The starting design is a 68-residue minibinder that lays its second and third helices against a thioesterase superfamily protein from Gammaproteobacteria. All structures and binding effects described here are inferred by computation, not observed in experiments.

Target: MKYYSRRVIKPEDLNPGQSLFGGRLLSWLDEEAGIFAACQMGSHQLVTRQIRDITFHRPGRQGEVIEFGLALTHTGRTAVTVRCEVRNKQSLAVLATVEAMVFVNLDANGRPSPHKLAPGRRANRVSTPDRKPGL

Starting design: MSLEERKLKKFEKALEAFKKNPKSQEAWDEADLALMNYAVAKAGGKKKIKEVVKKGLKEQVEILKKAQ

This is the structural model for those sequences.
Amino acid sequence: MKYYSRRVIKPEDLNPGQSLFGGRLLSWLDEEAGIFAACQMGSHQLVTRQIRDITFHRPGRQGEVIEFGLALTHTGRTAVTVRCEVRNKQSLAVLATVEAMVFVNLDANGRPSPHKLAPGRRANRVSTPDRKPGL
Amino acid sequence: MSLEERKLKKFEKALEAFKKNPKSQEAWDEADLALMNYAVAKAGGKKKIKEVVKKGLKEQVEILKKAQ
């Protein structure tokens, strides 16, 4: 899990009880995980297919710096699954977790399309091992 | 008891605690978190989560207004 981005909780992000509005946090999660998924797939167009197992653990406060942790947990033919964690940067207290966000790569017509992992594209074409262990 | 029913019960308990102590930030926070977790369980998707939260938050805000 790496933490890729950070946001400061601002007054406009708060609910009437002065805590980070959960809907705002969910919107940020979708955006940050979507950017991450797009980079992983080499995608020009994607959609969030599913968000599962979201838990809100702690409130966010105005002025807190939160950071978004993202990890690729599954790679399918047209989709990837991302695990997310939002924490306070200073205290490391976890505000929210998402066990699975599923993003689908789309073609120009908006149909699910095979994605292409940008780093190590040639690595998916199996090269013959340098040598095999003796049998 | 279903996950949705457990989350609703937790929210109702937290809301009652907030009603008894409406100046407590901690009581507000517990109700807000419980509402979000209930909304996730009830709605089944991010678009409908907003609708559930809107209804529950209305109750919290009315308690807050009466205490001020």

The binder's helix 2 runs from the target's loops around N15 and R61 to the strand carrying I54 and F56. Helix 3 reaches the target's L26, D30 and I51 at one end and P16 at the other.

The binder's K46, in helix 3, forms a salt bridge with the target's D30 and rests against I51. With K46L, does the binder hold the target better or worse than the starting design does? Far better, by prediction. Leucine stays against the target's D30 and I51 and adds L26, while the binder's K50 now touches G23 and hydrogen-bonds to S27. Covering the greasy L26 and I51 is probably worth more than an exposed charge pair. K46L is carried forward.

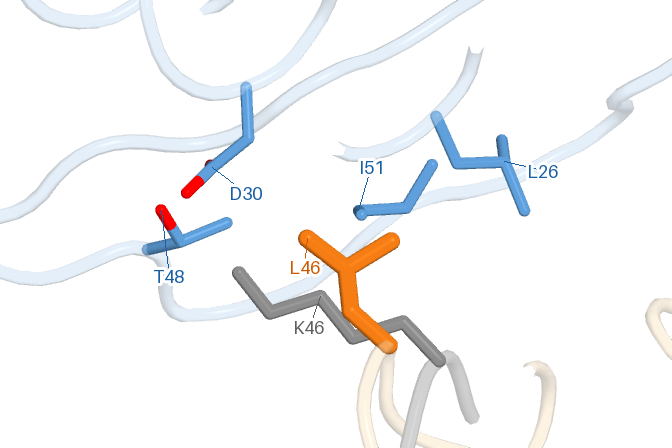
K46L beside the target's L26, D30, T48 and I51, with the old side chain gray, the new one orange and target residues blue. Here and below, any dashes link polar atoms that lie close in one sampled model; some don't hold up in repeat predictions, and the text doesn't count them.

In helix 2, the binder's D29 touches the target's P59 and pairs with the positive charge of R61. Does D29M raise, lower or preserve binding? It lowers predicted binding. Methionine reaches S19, P59 and R61 on the target but cannot form the salt bridge, which likely accounts for the loss.

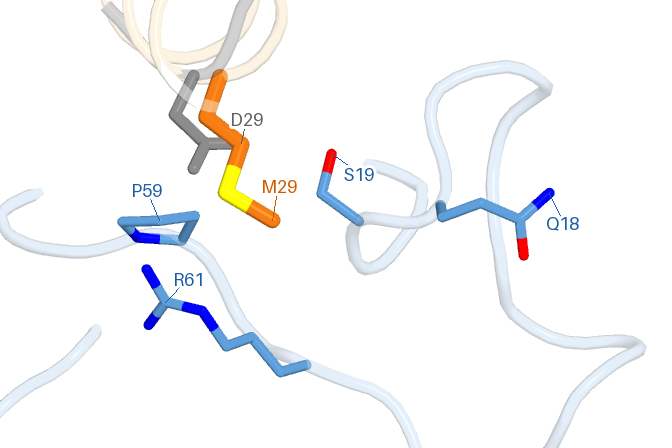
D29M with the target's Q18, S19, P59 and R61.

The binder's K54, in helix 3, lies against the target's F21. Where does K54D stand relative to the best design so far? Far behind in predicted binding. Aspartate finds no lasting contact, and it lacks the long carbon chain that lysine can lay on an aromatic ring. The binder's W28 also loses its hydrogen bond to the target's N15, and K50 lets go of G23 and S27, suggesting a wider disturbance.

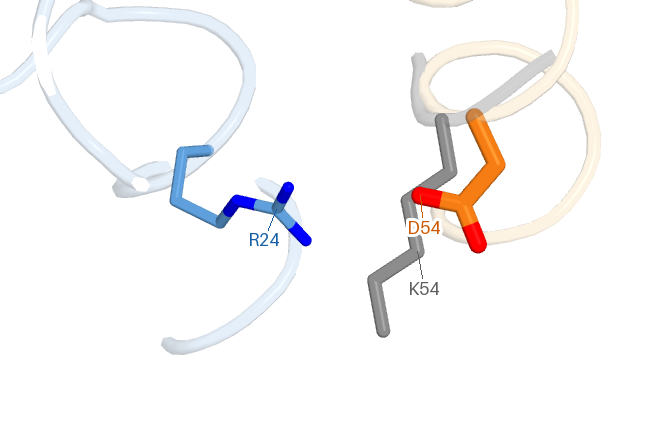
K54D near the target's R24, with the old binder laid onto the new pose.

Q25, in the binder's helix 2, hydrogen-bonds to the backbone of the target's G17 and leans on R61. Is binding enhanced by Q25L? No, it is predicted to be greatly diminished. Leucine only grazes G17 and no longer meets R61. A shorter, purely nonpolar side chain seems a poor match for this polar spot.

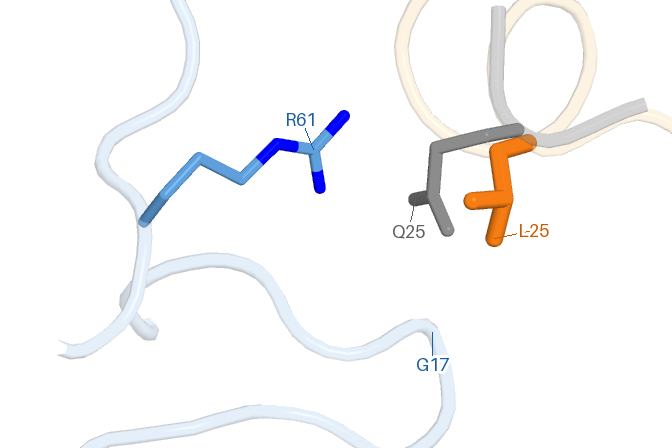
Q25L with the target's G17 and R61.

The binder's L33 sits in helix 2 against the target's F56, H57 and R58. Does L33A give tighter, looser or the same binding? Much looser, in the model. Alanine hardly reaches F56, and the binder's N37 loses both its contact with that residue and its hydrogen bond to the backbone there. Helix 3 trades some contacts for others, but apparently nothing replaces leucine's bulk.

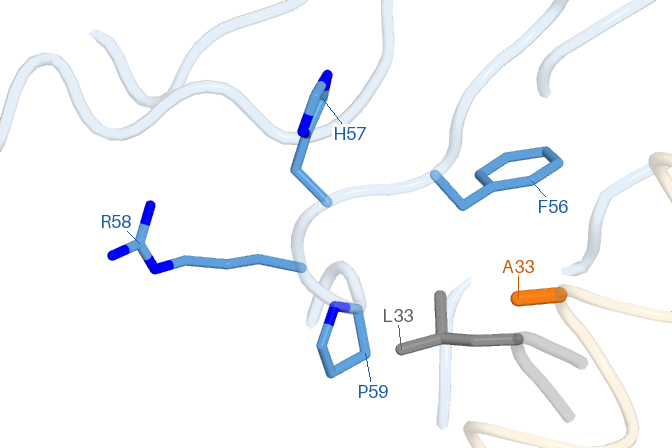
L33A with the target's F56, H57, R58 and P59.

Is Q25R harmful or helpful, given that the binder's glutamine bonds to the target's G17 backbone and touches R61? Apparently neither, as predicted binding is about the same. Arginine gives up the G17 bond and brings a like charge near R61, but still lies against it, and the binder's D29 gains a hydrogen bond to the target's S19. The G17 bond thus looks dispensable if the side chain is long and polar. Q25 stays.

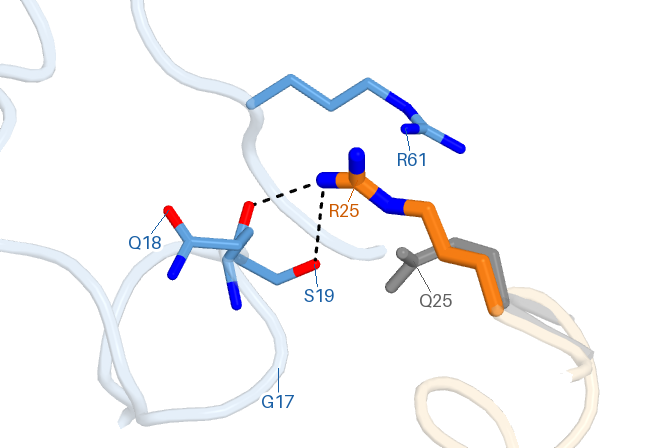
Q25R with the target's G17, Q18, S19 and R61.

I49, in the binder's helix 3, rests on the target's L26. Does the I49R variant bind better or worse than the best design so far? The prediction is worse. Arginine hydrogen-bonds to the backbone of the target's I51, but the L26 contact goes, as does the one between the binder's L46 and I51. Despite small gains elsewhere, a charged group seems to disrupt this hydrophobic cluster.

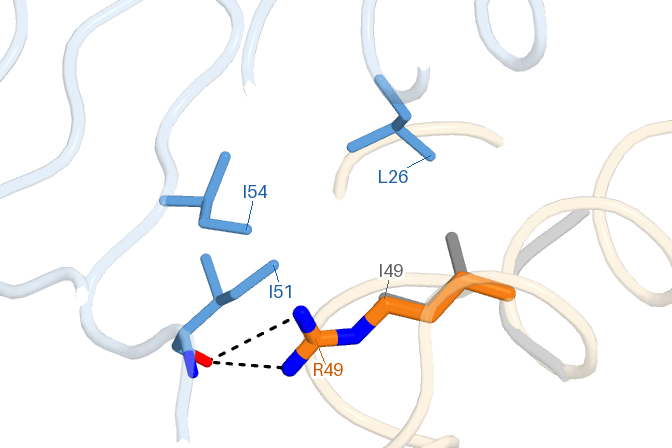
I49R with the target's L26, I51 and I54.

What does D29L do to binding, replacing the binder's aspartate that touches the target's P59 and bridges to R61? It sharply lowers the computed binding. Leucine meets S19 and P59 but, unlike methionine, loses R61 altogether. That may explain the larger drop, and both variants point to the value of a negative charge here.

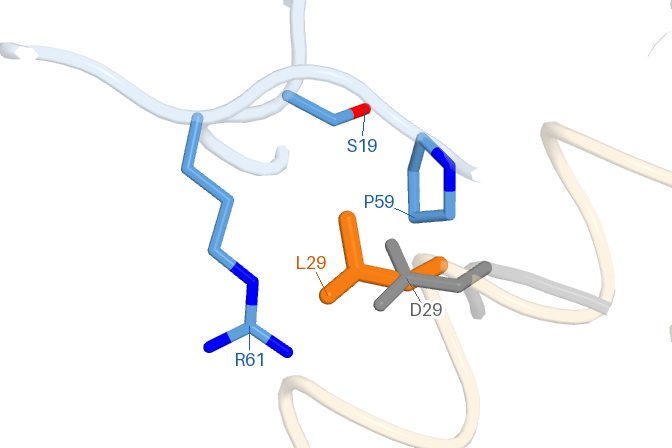
D29L with the target's S19, P59 and R61.

The binder's M36, in helix 2, nestles against the target's G22, L26 and F56. Where does M36R land? Behind the best design so far, by prediction. Arginine keeps G22 and F56 and hydrogen-bonds to the backbone of L20, leaving L26 to the binder's K50. The new bond probably does not repay the cost of drawing a charge out of water into nonpolar surroundings.

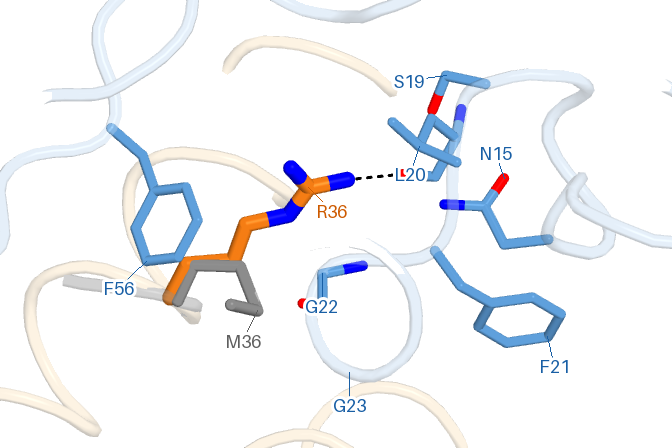
M36R with the target's N15, S19, L20, F21, G22, G23 and F56.

One turn earlier, the binder's D32 hydrogen-bonds to the target's N15. Does D32L enhance binding? No, modelled binding is much diminished. Leucine touches the target's F21 instead, and the binder's I49 slips off L26 while K50 settles against S27. N15 loses a polar partner, and a greasy contact nearby appears to be no substitute.

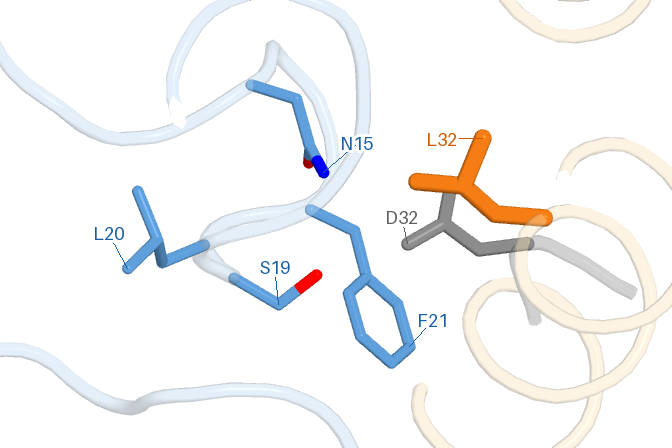
D32L with the target's N15, S19, L20 and F21.

What is the verdict on L33S, which replaces the binder's leucine lying across the target's F56, H57 and R58? Binding is expected to be far looser. Serine hydrogen-bonds to the F56 backbone, but leucine's broad contact is gone and the binder's N37 no longer lies against F56. As with alanine, the side chain is probably too small to fill the space.

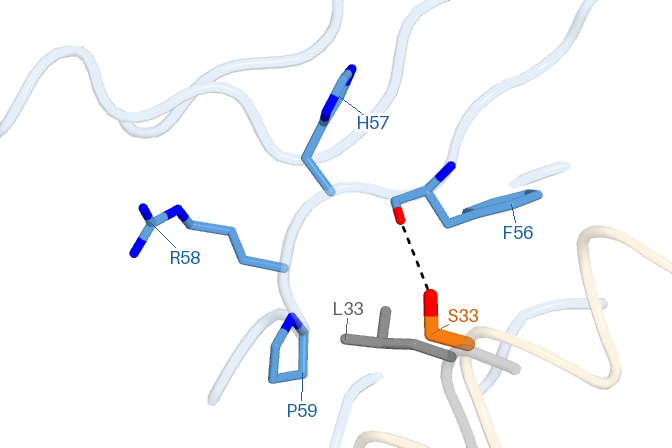
L33S with the target's F56, H57, R58 and P59.

L57, in the binder's helix 3, leans on the target's F21. Does L57E help or harm? It appears harmful to predicted binding. Glutamate touches the target's P16 instead of F21. As at position 54, an acidic side chain seems a poor cover for the aromatic ring.

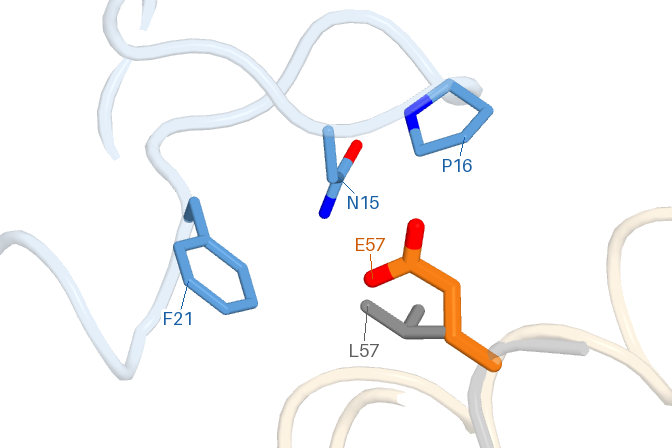
L57E with the target's N15, P16 and F21.

The binder's V40, in helix 2, meets the target's I54. Is binding better or worse with V40M? Far worse, the model predicts. Methionine keeps I54 and adds F56, while the binder's K50 loses the target's G23. These contacts alone do not explain so large a drop, though a longer side chain may prop the two surfaces apart.

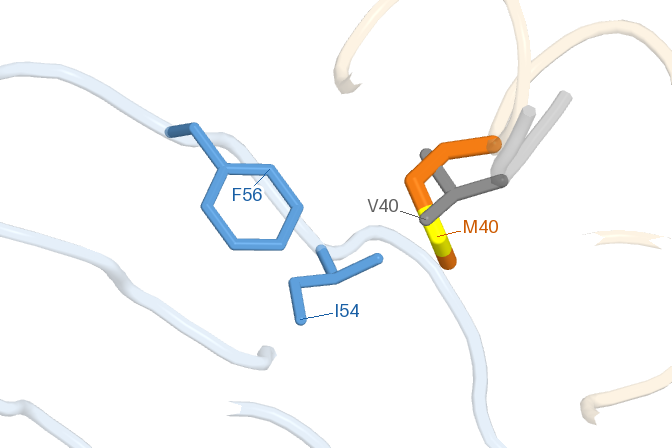
V40M with the target's I54 and F56.

The binder's D29 touches the target's P59 and bridges to R61, and V40 touches I54. Does D29E+V40A raise, lower or preserve binding? It raises predicted binding. Glutamate keeps P59 and the salt bridge, and alanine still meets I54. The binder's W28 gains a hydrogen bond to the target's S19, and K50 now lies against L26 and S27. A longer acid and a smaller neighbor for I54 may let the binder settle more snugly, but neither substitution can be credited alone. Both are carried forward.

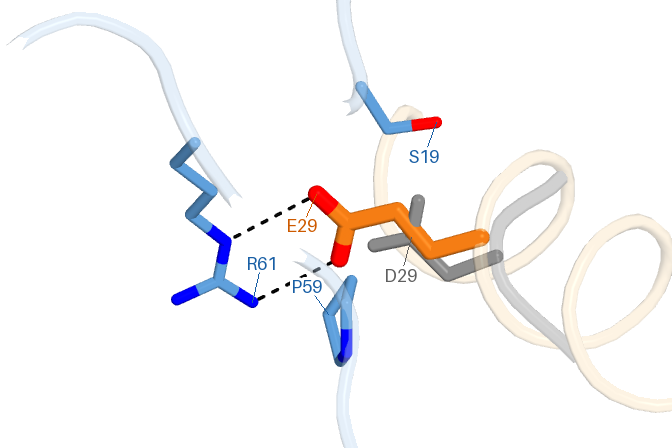
D29E, from the D29E+V40A variant, with the target's S19, P59 and R61.

The binder's D32 now hydrogen-bonds to the target's N15 and S19, while V53 in helix 3 just brushes F21. Where does D32N+V53T stand? Behind the best design so far in computed binding. Asparagine keeps only the N15 bond, and threonine makes no steady contact. The binder's L57 picks up N15, but W28 loses its bond to S19. Weaker bonding around the target's S19 is a plausible cause, though either substitution could be responsible.

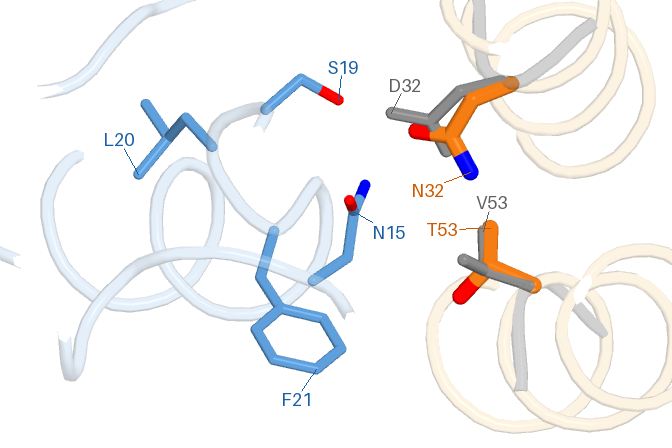
D32N+V53T with the target's N15, S19, L20 and F21.

The binder's A40 sits against the target's I54. Is binding enhanced by A40G? No, it is predicted to be essentially unaltered. Glycine scarcely touches I54, and the binder's L57 gains a contact with the target's N15. Taken with the methionine result, this suggests that avoiding bulk at position 40 matters more than touching I54. A40 stays.

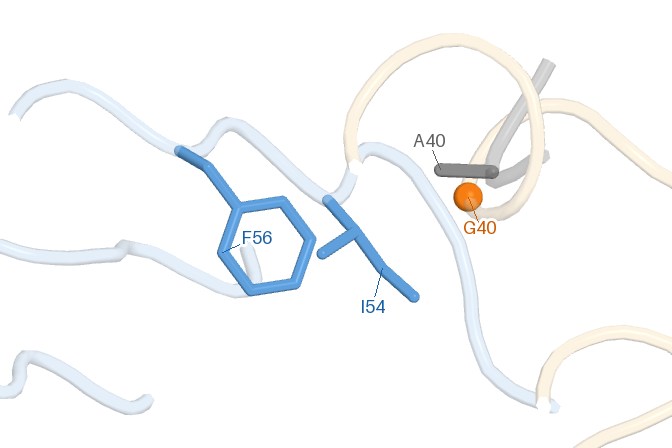
A40G with the target's I54 and F56.

K50, in the binder's helix 3, lies along the target's L26 and S27 and hydrogen-bonds to S27. Is K50I tighter, looser or the same? Tighter, by prediction. Isoleucine gives up those contacts and sits against the target's G23, while the binder's V53 closes onto F21. Glycine has no side chain, so a compact nonpolar residue can approach closely, which may draw helix 3 in. K50I is kept.

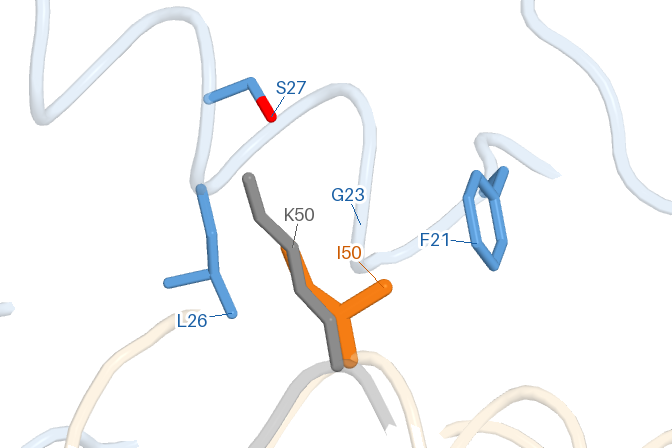
K50I with the target's F21, G23, L26 and S27.

The best design overall is therefore D29E+V40A+K46L+K50I. It is predicted to bind far better than the starting design, and its interface is modelled with confidence.

Final design: MSLEERKLKKFEKALEAFKKNPKSQEAWEEADLALMNYAAAKAGGLKKIIEVVKKGLKEQVEILKKAQ

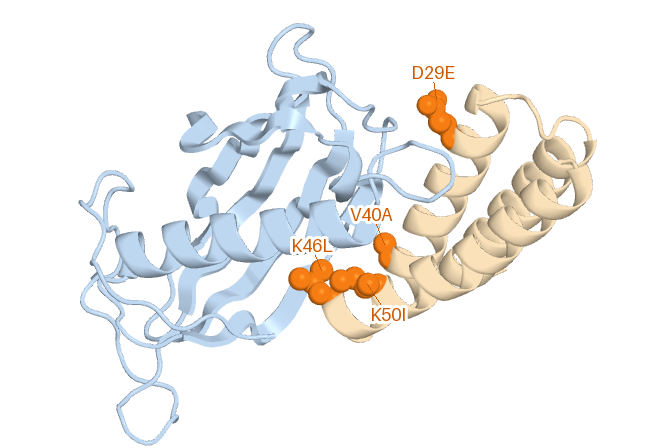
The final complex, with the target pale blue, the binder pale orange and the side chains that differ from the start as orange spheres.

What does this target want from a binder? Along helix 3, the predictions favor nonpolar cover: L46 and I49 over the target's L26 and I51 patch, I50 on G23, and V53, L57 and the carbon chain of K54 around F21. In helix 2, they favor a bulky hydrophobic L33 against the target's F56 and the loop after it, an uncharged M36 by G22 and F56, and a small residue at position 40 opposite I54.

Toward the target's N15, S19 and R61, the predictions favor polar partners: an acid at binder position 29 for R61, aspartate at 32 for N15 and S19, and a long polar side chain at 25. The binder's W28 and N37, never substituted, add hydrogen bonds to the N15 loop and the F56 backbone. The predictions argue against greasy side chains at binder positions 25, 29 and 32, arginine at 36 or 49, acids at 54 or 57, shrinking 33 and enlarging 40. Throughout, a new hydrogen bond to the target's backbone does not appear to make up for lost hydrophobic contact.